User: The target is a STAS/SEC14 domain-containing protein from Nitrospira.

Target sequence: MSYNLKVIPISEFLRSDVTGVVDLKASRELLKGLIEICAKENLDRILIDGREASSSASTVDVWTLANDLGTLGLSRDYRVAVLNRPKDDFDRMAFLELCATNRGYQLRAFRGFEEAFTWLTAGDEVGE

Starting nanobody, numbered sequentially along the chain: EVQLVESGGGLVQAGGSLRLSCVASGITVRRRALAWYRQPPGNERDWVATISRKRTFYADSVKGRFTVSRDNAKNTLYLQMNSLEPEDTATYYCWDAETRIWGQGTLVTVSS

Folding the sequences together gives this model.
Amino acid sequence: MSYNLKVIPISEFLRSDVTGVVDLKASRELLKGLIEICAKENLDRILIDGREASSSASTVDVWTLANDLGTLGLSRDYRVAVLNRPKDDFDRMAFLELCATNRGYQLRAFRGFEEAFTWLTAGDEVGE
Amino acid sequence: EVQLVESGGGLVQAGGSLRLSCVASGITVRRRALAWYRQPPGNERDWVATISRKRTFYADSVKGRFTVSRDNAKNTLYLQMNSLEPEDTATYYCWDAETRIWGQGTLVTVSS
Repeated sequence: MSYNLKVIPISEFLRSDVTGVVDLKASRELLKGLIEICAKENLDRILIDGREASSSASTVDVWTLANDLGTLGLSRDYRVAVLNRPKDDFDRMAFLELCATNRGYQLRAFRGFEEAFTWLTAGDEVGE
Repeated sequence: EVQLVESGGGLVQAGGSLRLSCVASGITVRRRALAWYRQPPGNERDWVATISRKRTFYADSVKGRFTVSRDNAKNTLYLQMNSLEPEDTATYYCWDAETRIWGQGTLVTVSS
């Protein structure tokens, strides 16, 4: 399994562009790494642009990832938006969204960048 | 129940102006992340503008011509559209990022 990751810190969120094929192991490493960067940059919003990526993760792998979100360092005040273009990849991430939401996490699947962007800009309570 | 209701659309000549309104109920527009989209005839919905707590953002095609704003007292989101072009012809929708709810849309037709 191989993938490529480009990480771009922007003033409001961390952008990650992912290409290639991503399995459960890669997904865990990716998310853990992005959370660590967010901690260093004092960010709590993540955009994962996977529109040029595909997933080899099974339904069980997705459920497993959702169980691990806290262990990977995700806190419930983070927002994670995941972009996918193919329907099957989008549906897989929509299942992850359901599992994550049931555990109190703010993770959402989107097809459009601007929808993800708009959602990520919400809930900024700091700097009134 | 969350509802978004757009109004203010109509027929306008190129170079003209319109202001669209999106009246919200079930949510407050204050500090909320909201967006305008448009759907040209026979095409997909395209993002137009976003207003968030701190900032506004615009598609390149409307930058400098359109302005998104809100009136908290009226619980209303606005889109001021100036220097309208025939390519701006579309049904315009407001959208709430938190609930993912769309309004029903308001038609804008820009004639040459």

Reply: All structures and binding effects discussed here are computed, not measured.

User: What does Leu34Arg/Arg53Thr do to the binder?

Reply: It ranks about level with the starting design, which stays. Position 34 in CDR1 only grazes target Thr118 with either side chain. In CDR2, Arg53 hydrogen-bonds to the backbone of target Asp124, whereas threonine rests against neighboring Glu125. One contact with the target's tail is traded for another.

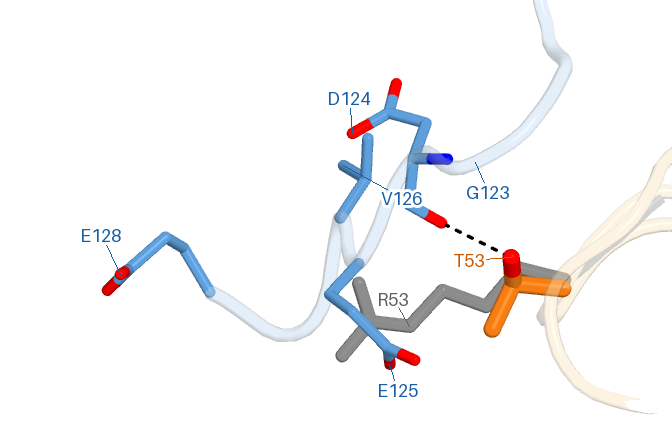
Arg53Thr beside target Asp124 and Glu125, with the old side chain gray, the new one orange and target residues blue. Throughout, dashed lines are the polar contacts of just the one model drawn; the text follows the consensus of the predictions, so the two can differ.

User: How about Arg31Phe/Arg100Asp?

Reply: This ranks far lower, and the binder cannot be placed reliably. Arg31 in CDR1 only brushes target Glu128, but Arg100 in CDR3 forms a salt bridge with target Glu97 and lies against target Arg108 despite their like charges. Aspartate could repel Glu97, though the phenylalanine may also contribute.

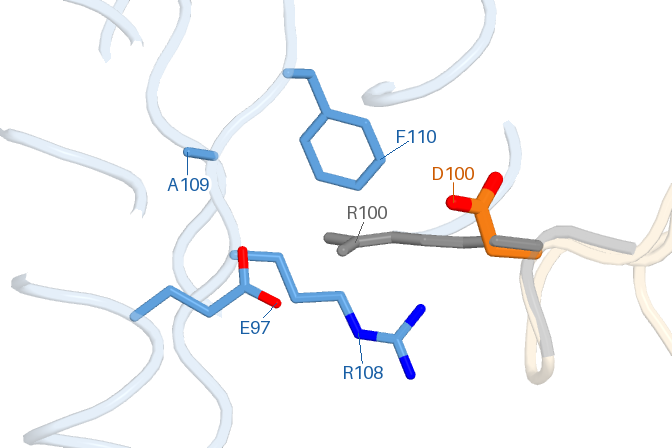
Arg100Asp with target Glu97 and Arg108.

User: And Arg31Lys/Arg53Glu/Ala97Leu?

Reply: It falls far lower, with no dependable binding geometry. Binder Ala97 in CDR3 fits against target Thr118 and Trp119 while its backbone hydrogen-bonds to target Arg108. Leucine may be too large there, and Glu53 would bring negative charge toward an acidic tail. The effects cannot be separated.

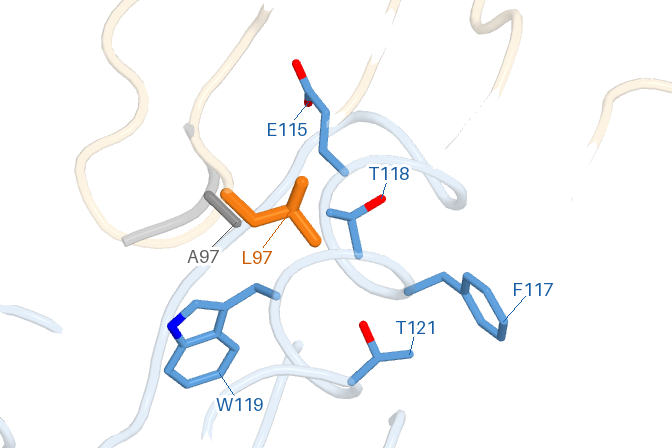
Ala97Leu with target Thr118 and Trp119.

User: What happens with Arg31Lys/Arg53Thr?

Reply: The design ranks higher, and both replacements are carried forward. Thr53 hydrogen-bonds to the backbone of target Gly123, where arginine reached that of Asp124, and binder Phe57 gains contact with target Thr121. Lys31 has no persistent partner. A shorter residue at 53 may seat CDR2 better, but threonine brought no gain alongside Leu34Arg, so the credit belongs to the pair.

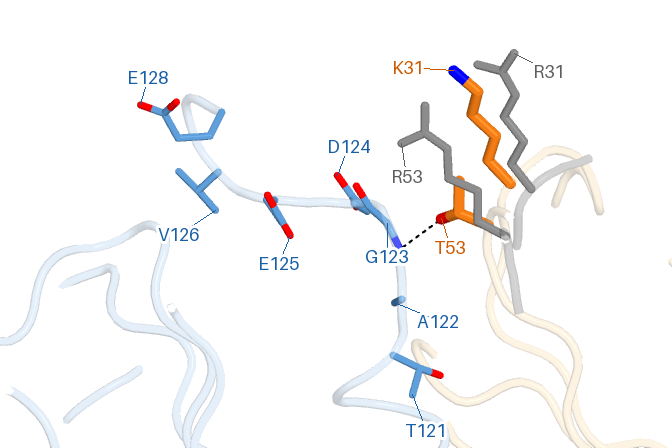
Arg53Thr and Arg31Lys with target Gly123, Asp124 and Glu128.

User: What comes of Thr50Tyr/Glu98Ala?

Reply: It ranks far below the best design so far, and its placement is uncertain. Thr50 in CDR2 touches and hydrogen-bonds to target Thr118, a spot that tyrosine might crowd. Glu98 in CDR3 forms salt bridges with target Arg79 and Arg108, which alanine cannot do. Either change could be responsible.

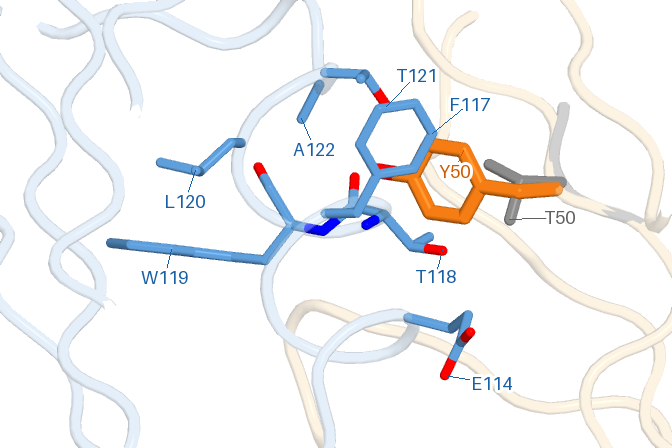
Thr50Tyr with target Phe117 and Thr118.

User: What about Ser52Ile alone?

Reply: That one replacement ranks far lower, leaving no trustworthy model of the complex. Ser52 in CDR2 nestles against target Thr121 and hydrogen-bonds to its backbone. Isoleucine has no hydroxyl and adds branched bulk, so the site appears to favor something small and polar.

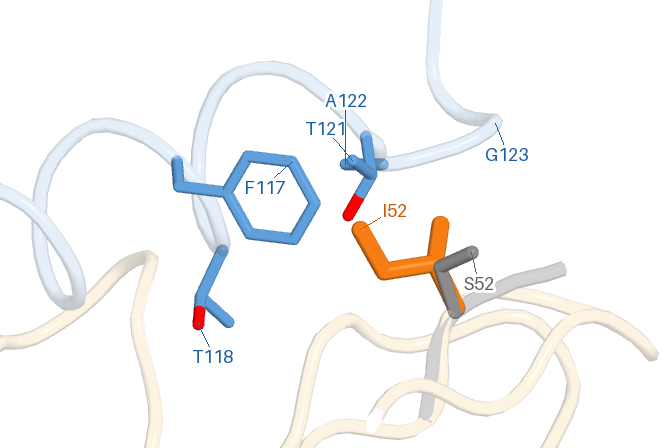
Ser52Ile with target Thr121 and Ala122.

User: How does Leu34Tyr/Trp95Arg/Glu98Arg fare?

Reply: Far lower, and the prediction settles on no clear arrangement. Binder Trp95 in CDR3 covers Glu115 and Thr118 on a target helix, and arginine lacks its broad ring. Arg98 would face target Arg79 and Arg108 with their own charge. Both are plausible causes, and the role of tyrosine at the marginal position 34 is unknown.

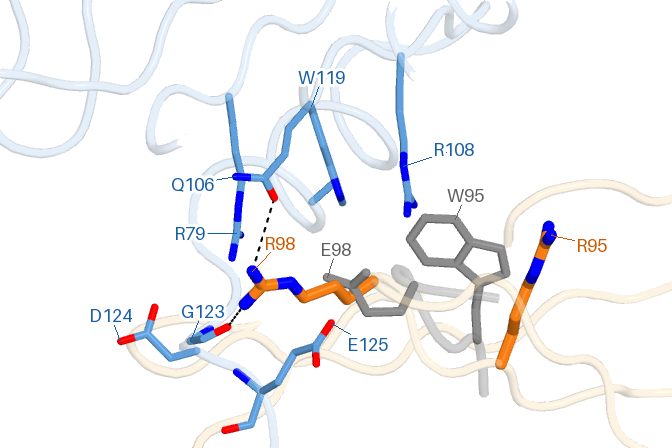
Glu98Arg and Trp95Arg with target Arg79, Arg108 and Trp119.

User: And Phe57Arg/Arg100Asn?

Reply: The pair ranks far lower, with the binder's position unresolved. Phe57 in CDR2 leans on target Phe117 and Thr121, a largely nonpolar contact that probably suits a charged group poorly. Asparagine at 100 also cannot keep the salt bridge to target Glu97.

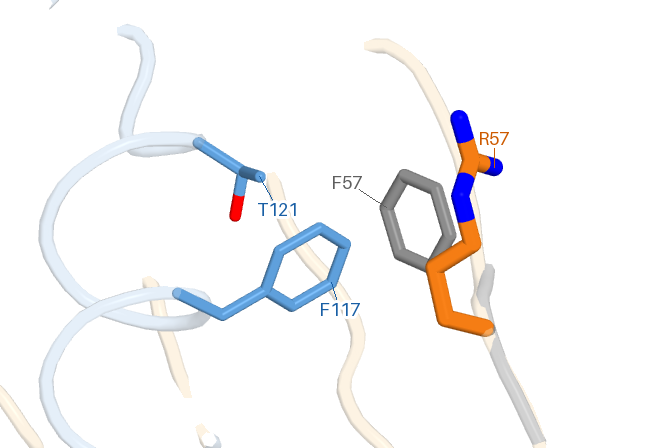
Phe57Arg with target Phe117 and Thr121.

User: What does Arg55Val do?

Reply: The ranking is essentially unchanged, so it is not adopted. Arg55 in CDR2 has a hydrogen bond to target Ser11 and a salt bridge with target Glu12. Valine gives those up and touches target Thr121, which binder Phe57 no longer reaches. Binder Lys54 also comes near the like-charged target Arg45. Gains and losses seem to cancel.

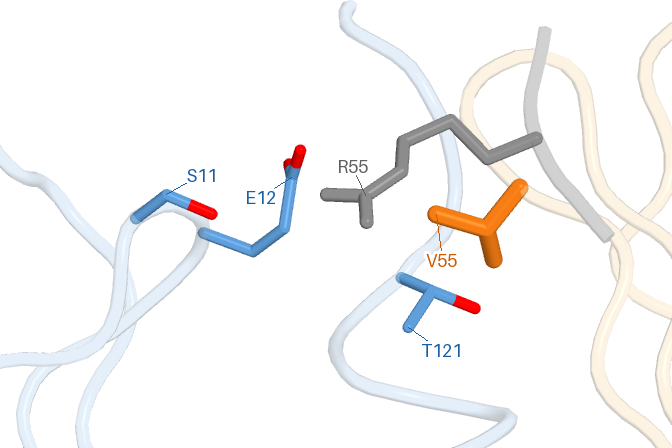
Arg55Val with target Ser11, Glu12 and Thr121.

User: What about Thr53Arg/Phe57Arg/Arg100Asn?

Reply: It lands far lower, without a credible bound arrangement. Restoring arginine at 53 removes the threonine that bonds to the backbone of target Gly123. It does not rescue the other two replacements, which again take away the ring against target Phe117 and the charge facing target Glu97.

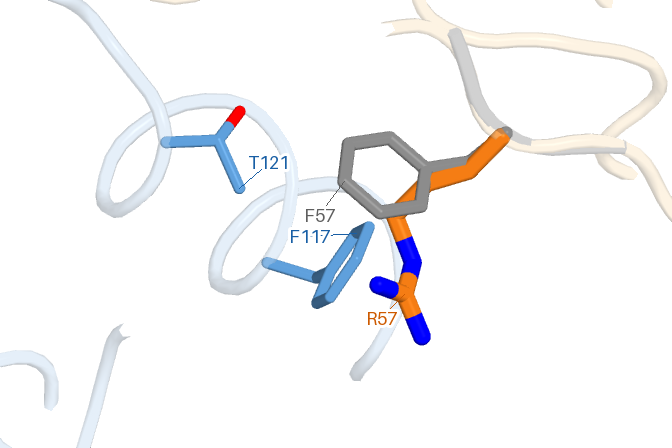
Phe57Arg beside target Phe117 and Thr121.

User: How does Arg32His compare?

Reply: It ranks about the same, and the best design so far stays. Neither arginine nor histidine at this CDR1 position keeps a lasting contact with the target, which fits the lack of effect.

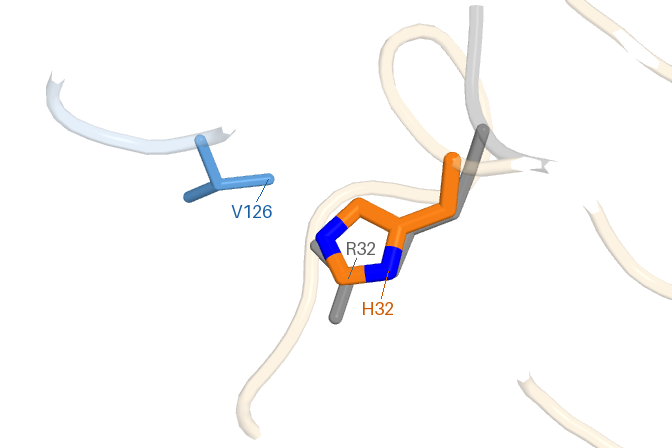
Arg32His with target Val126.

User: And Arg32His/Ala33Gly/Lys54Arg?

Reply: This ranks higher, and all three are carried forward. Lys54 in CDR2 had no stable partner, but arginine forms a salt bridge with target Asp124, although it sits near target Arg45. In CDR1, Gly33 only skims target Thr118 and Ala122, where alanine made fuller contact, and His32 brushes Ala122.

Binder Lys31 also gains a backbone-to-backbone hydrogen bond with target Gly123, and Ser52 gains one to the side chain of target Thr121. Losing the methyl at 33 may let the loops settle closer. Histidine alone was neutral, which points toward the other replacements without isolating either.

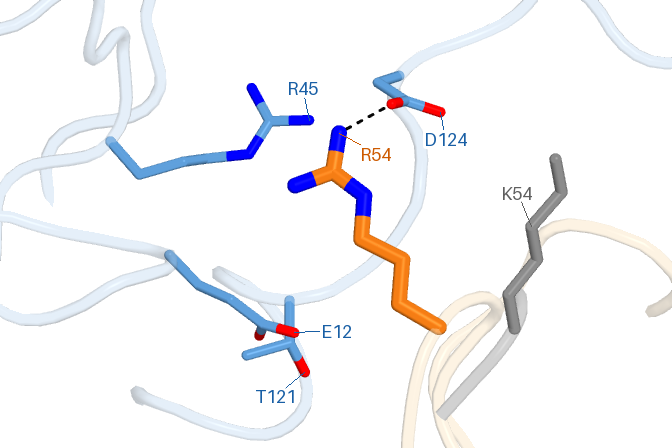
Lys54Arg with target Arg45, Thr121 and Asp124.

User: What happens with Gly33Asn/Arg54Thr?

Reply: The design drops far lower and cannot be positioned with any certainty. Asparagine adds bulk where glycine lies beside target Thr118 and Ala122, and threonine cannot form the salt bridge with target Asp124. Since the earlier Lys54 managed without that bridge, crowding at 33 is a reasonable but unproven suspect.

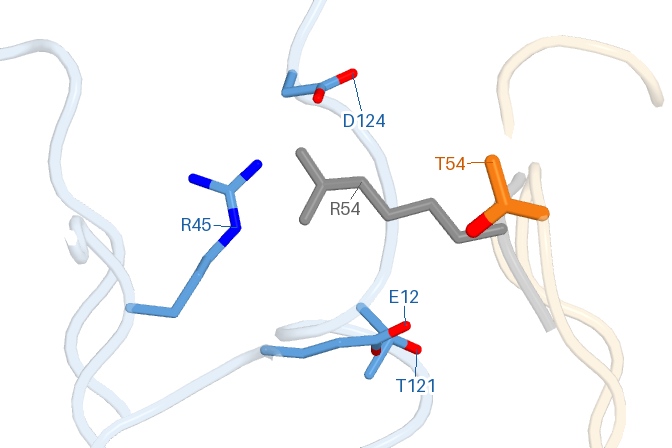
Arg54Thr with target Arg45 and Asp124.

User: What about Ser52Ala/Glu98Tyr?

Reply: It ranks far lower. Ala52 still touches target Thr121 but loses serine's hydrogen bonds to it. Tyr98 keeps the backbone hydrogen bond to target Arg108 but loses the salt bridges with Arg79 and Arg108. Elsewhere, binder Thr53 regains its bond to target Gly123, and binder Arg55 sits less closely against target Glu12. Contact survives at both replaced positions, which suggests that the lost polar interactions matter.

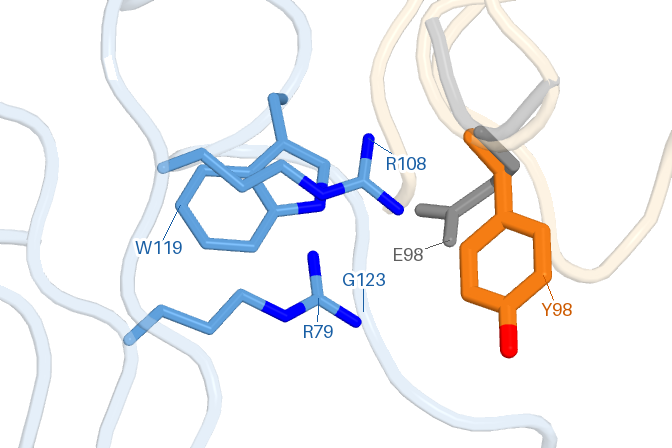
Glu98Tyr with target Arg79 and Arg108.

User: How does Trp95His/Ala97Ile do?

Reply: Its rank is far lower, and no reliable complex emerges. Histidine offers less surface than tryptophan to target Glu115 and Thr118, while isoleucine may overfill alanine's place against target Thr118 and Trp119. This echoes the design containing Ala97Leu, though neither tests position 97 alone.

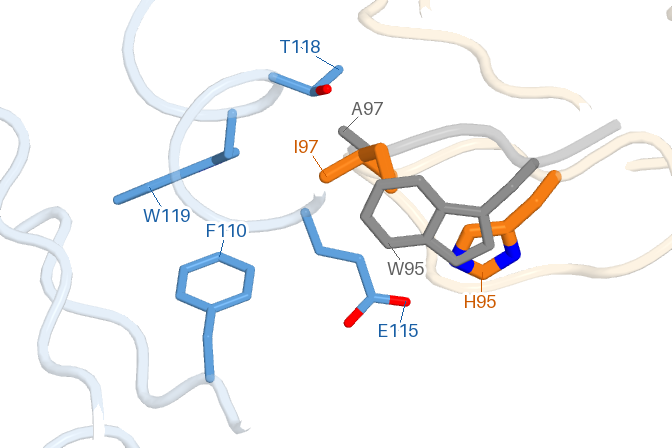
Ala97Ile and Trp95His with target Glu115, Thr118 and Trp119.

User: And Gly33Ile/Trp95Tyr/Arg100Lys?

Reply: Far lower again, with the binding mode left unclear. Tyr95 remains aromatic and Lys100 remains positive, but they may not reproduce tryptophan's cover of target Glu115 and Thr118 or arginine's fit between target Glu97 and Arg108. Isoleucine at 33 could also push against target Thr118 and Ala122, so the milder replacements are not necessarily at fault.

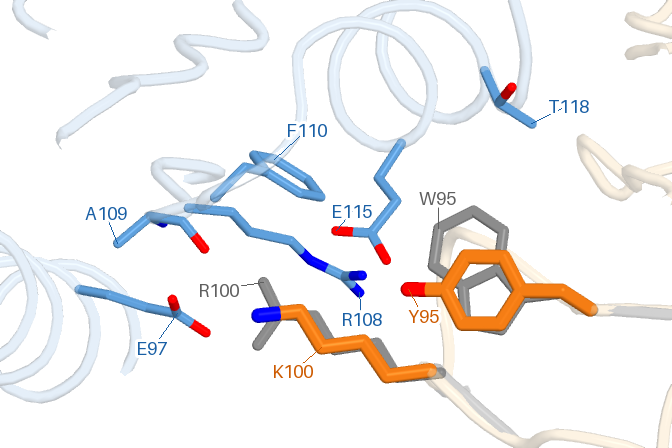
Arg100Lys and Trp95Tyr with target Glu97, Arg108, Glu115 and Thr118.

User: What does Arg55Val do in the best design so far?

Reply: Here it ranks higher and is kept. Valine loses the salt bridge with target Glu12 but still touches that residue, and now also fits against target Phe117 and Thr121. Binder Lys31 gains a salt bridge with target Asp124, and Thr53 hydrogen-bonds to the backbone of target Thr121 and Gly123. The same replacement was neutral before Arg32His/Ala33Gly/Lys54Arg, so its benefit depends on that setting, perhaps because valine can now reach Phe117.

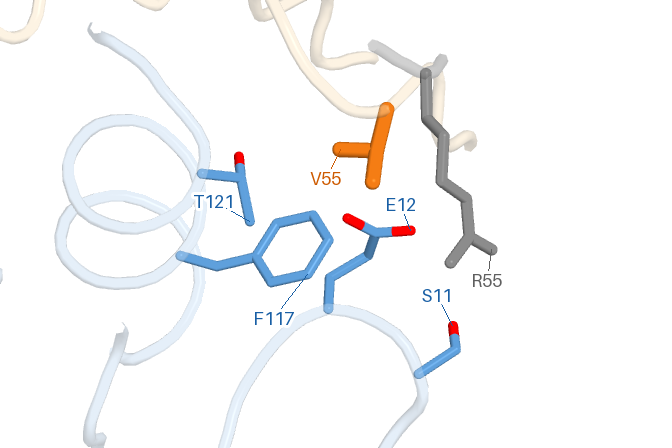
Arg55Val with target Glu12, Phe117 and Thr121.

User: What about Thr50Leu?

Reply: It ranks lower and is not kept. Leucine preserves threonine's contacts with target Phe117 and Thr118 but cannot hydrogen-bond to Thr118. That bond appears to be worth more than added nonpolar surface, though leucine's size may also count against it.

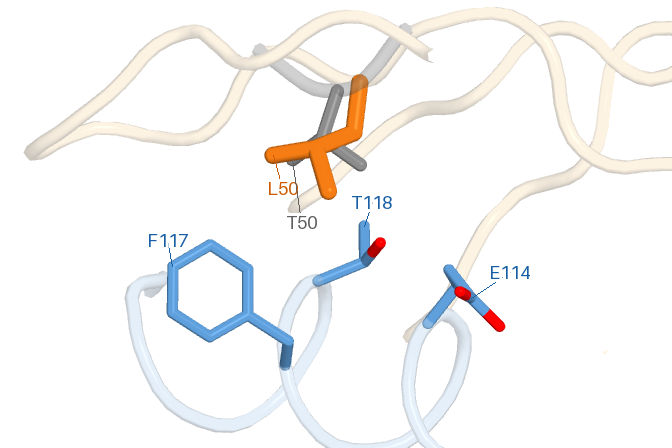
Thr50Leu with target Phe117 and Thr118.

User: Which design is best overall, and what does this target want from a binder?

Reply: The best carries Arg31Lys/Arg32His/Ala33Gly/Arg53Thr/Lys54Arg/Arg55Val. It ranks far higher than the start, and its interface is predicted with confidence.

Final sequence: EVQLVESGGGLVQAGGSLRLSCVASGITVRKHGLAWYRQPPGNERDWVATISTRVTFYADSVKGRFTVSRDNAKNTLYLQMNSLEPEDTATYYCWDAETRIWGQGTLVTVSS

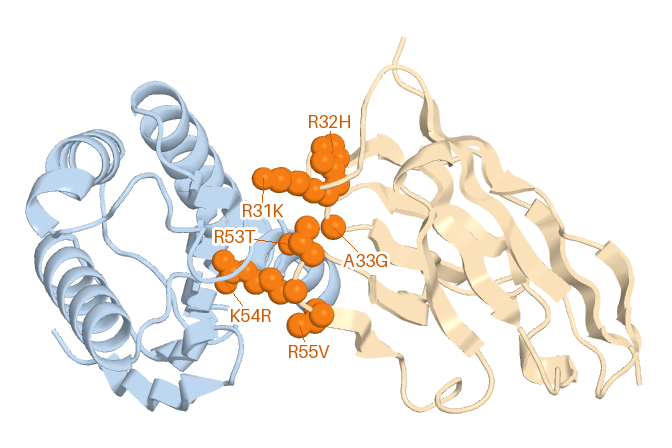
The whole final complex, with the target pale blue, the binder pale orange and side chains that differ from the start as orange spheres.

The predictions favor a close fit along the target helix from Glu114 to Thr121. Binder Trp47 meets Glu114, Trp95 covers Glu115 and Thr118, and Phe57 and Val55 supply nonpolar surface to Phe117. Small side chains are favored close to the helix: glycine or alanine at binder position 33, alanine at 97, and the hydroxyls of Thr50 and Ser52, which bond to target Thr118 and Thr121.

Along the target's acidic tail, the favored design uses backbone hydrogen bonds and positive charge. Binder Thr53 bonds to the backbone of Thr121 and Gly123, Lys31 pairs with Asp124, and Arg54 bonds to the Asp124 backbone while forming a salt bridge with target Asp44. In CDR3, the predictions favor an acid at 98 facing target Arg79 and Arg108, and arginine at 100 facing target Glu97.

They disfavor larger nonpolar residues at binder positions 50 and 52, as single replacements show. Combined replacements also argue, less directly, against bulk at 33 or 97, giving up the rings of Phe57 or Trp95, and removing or reversing the charges at 98 and 100.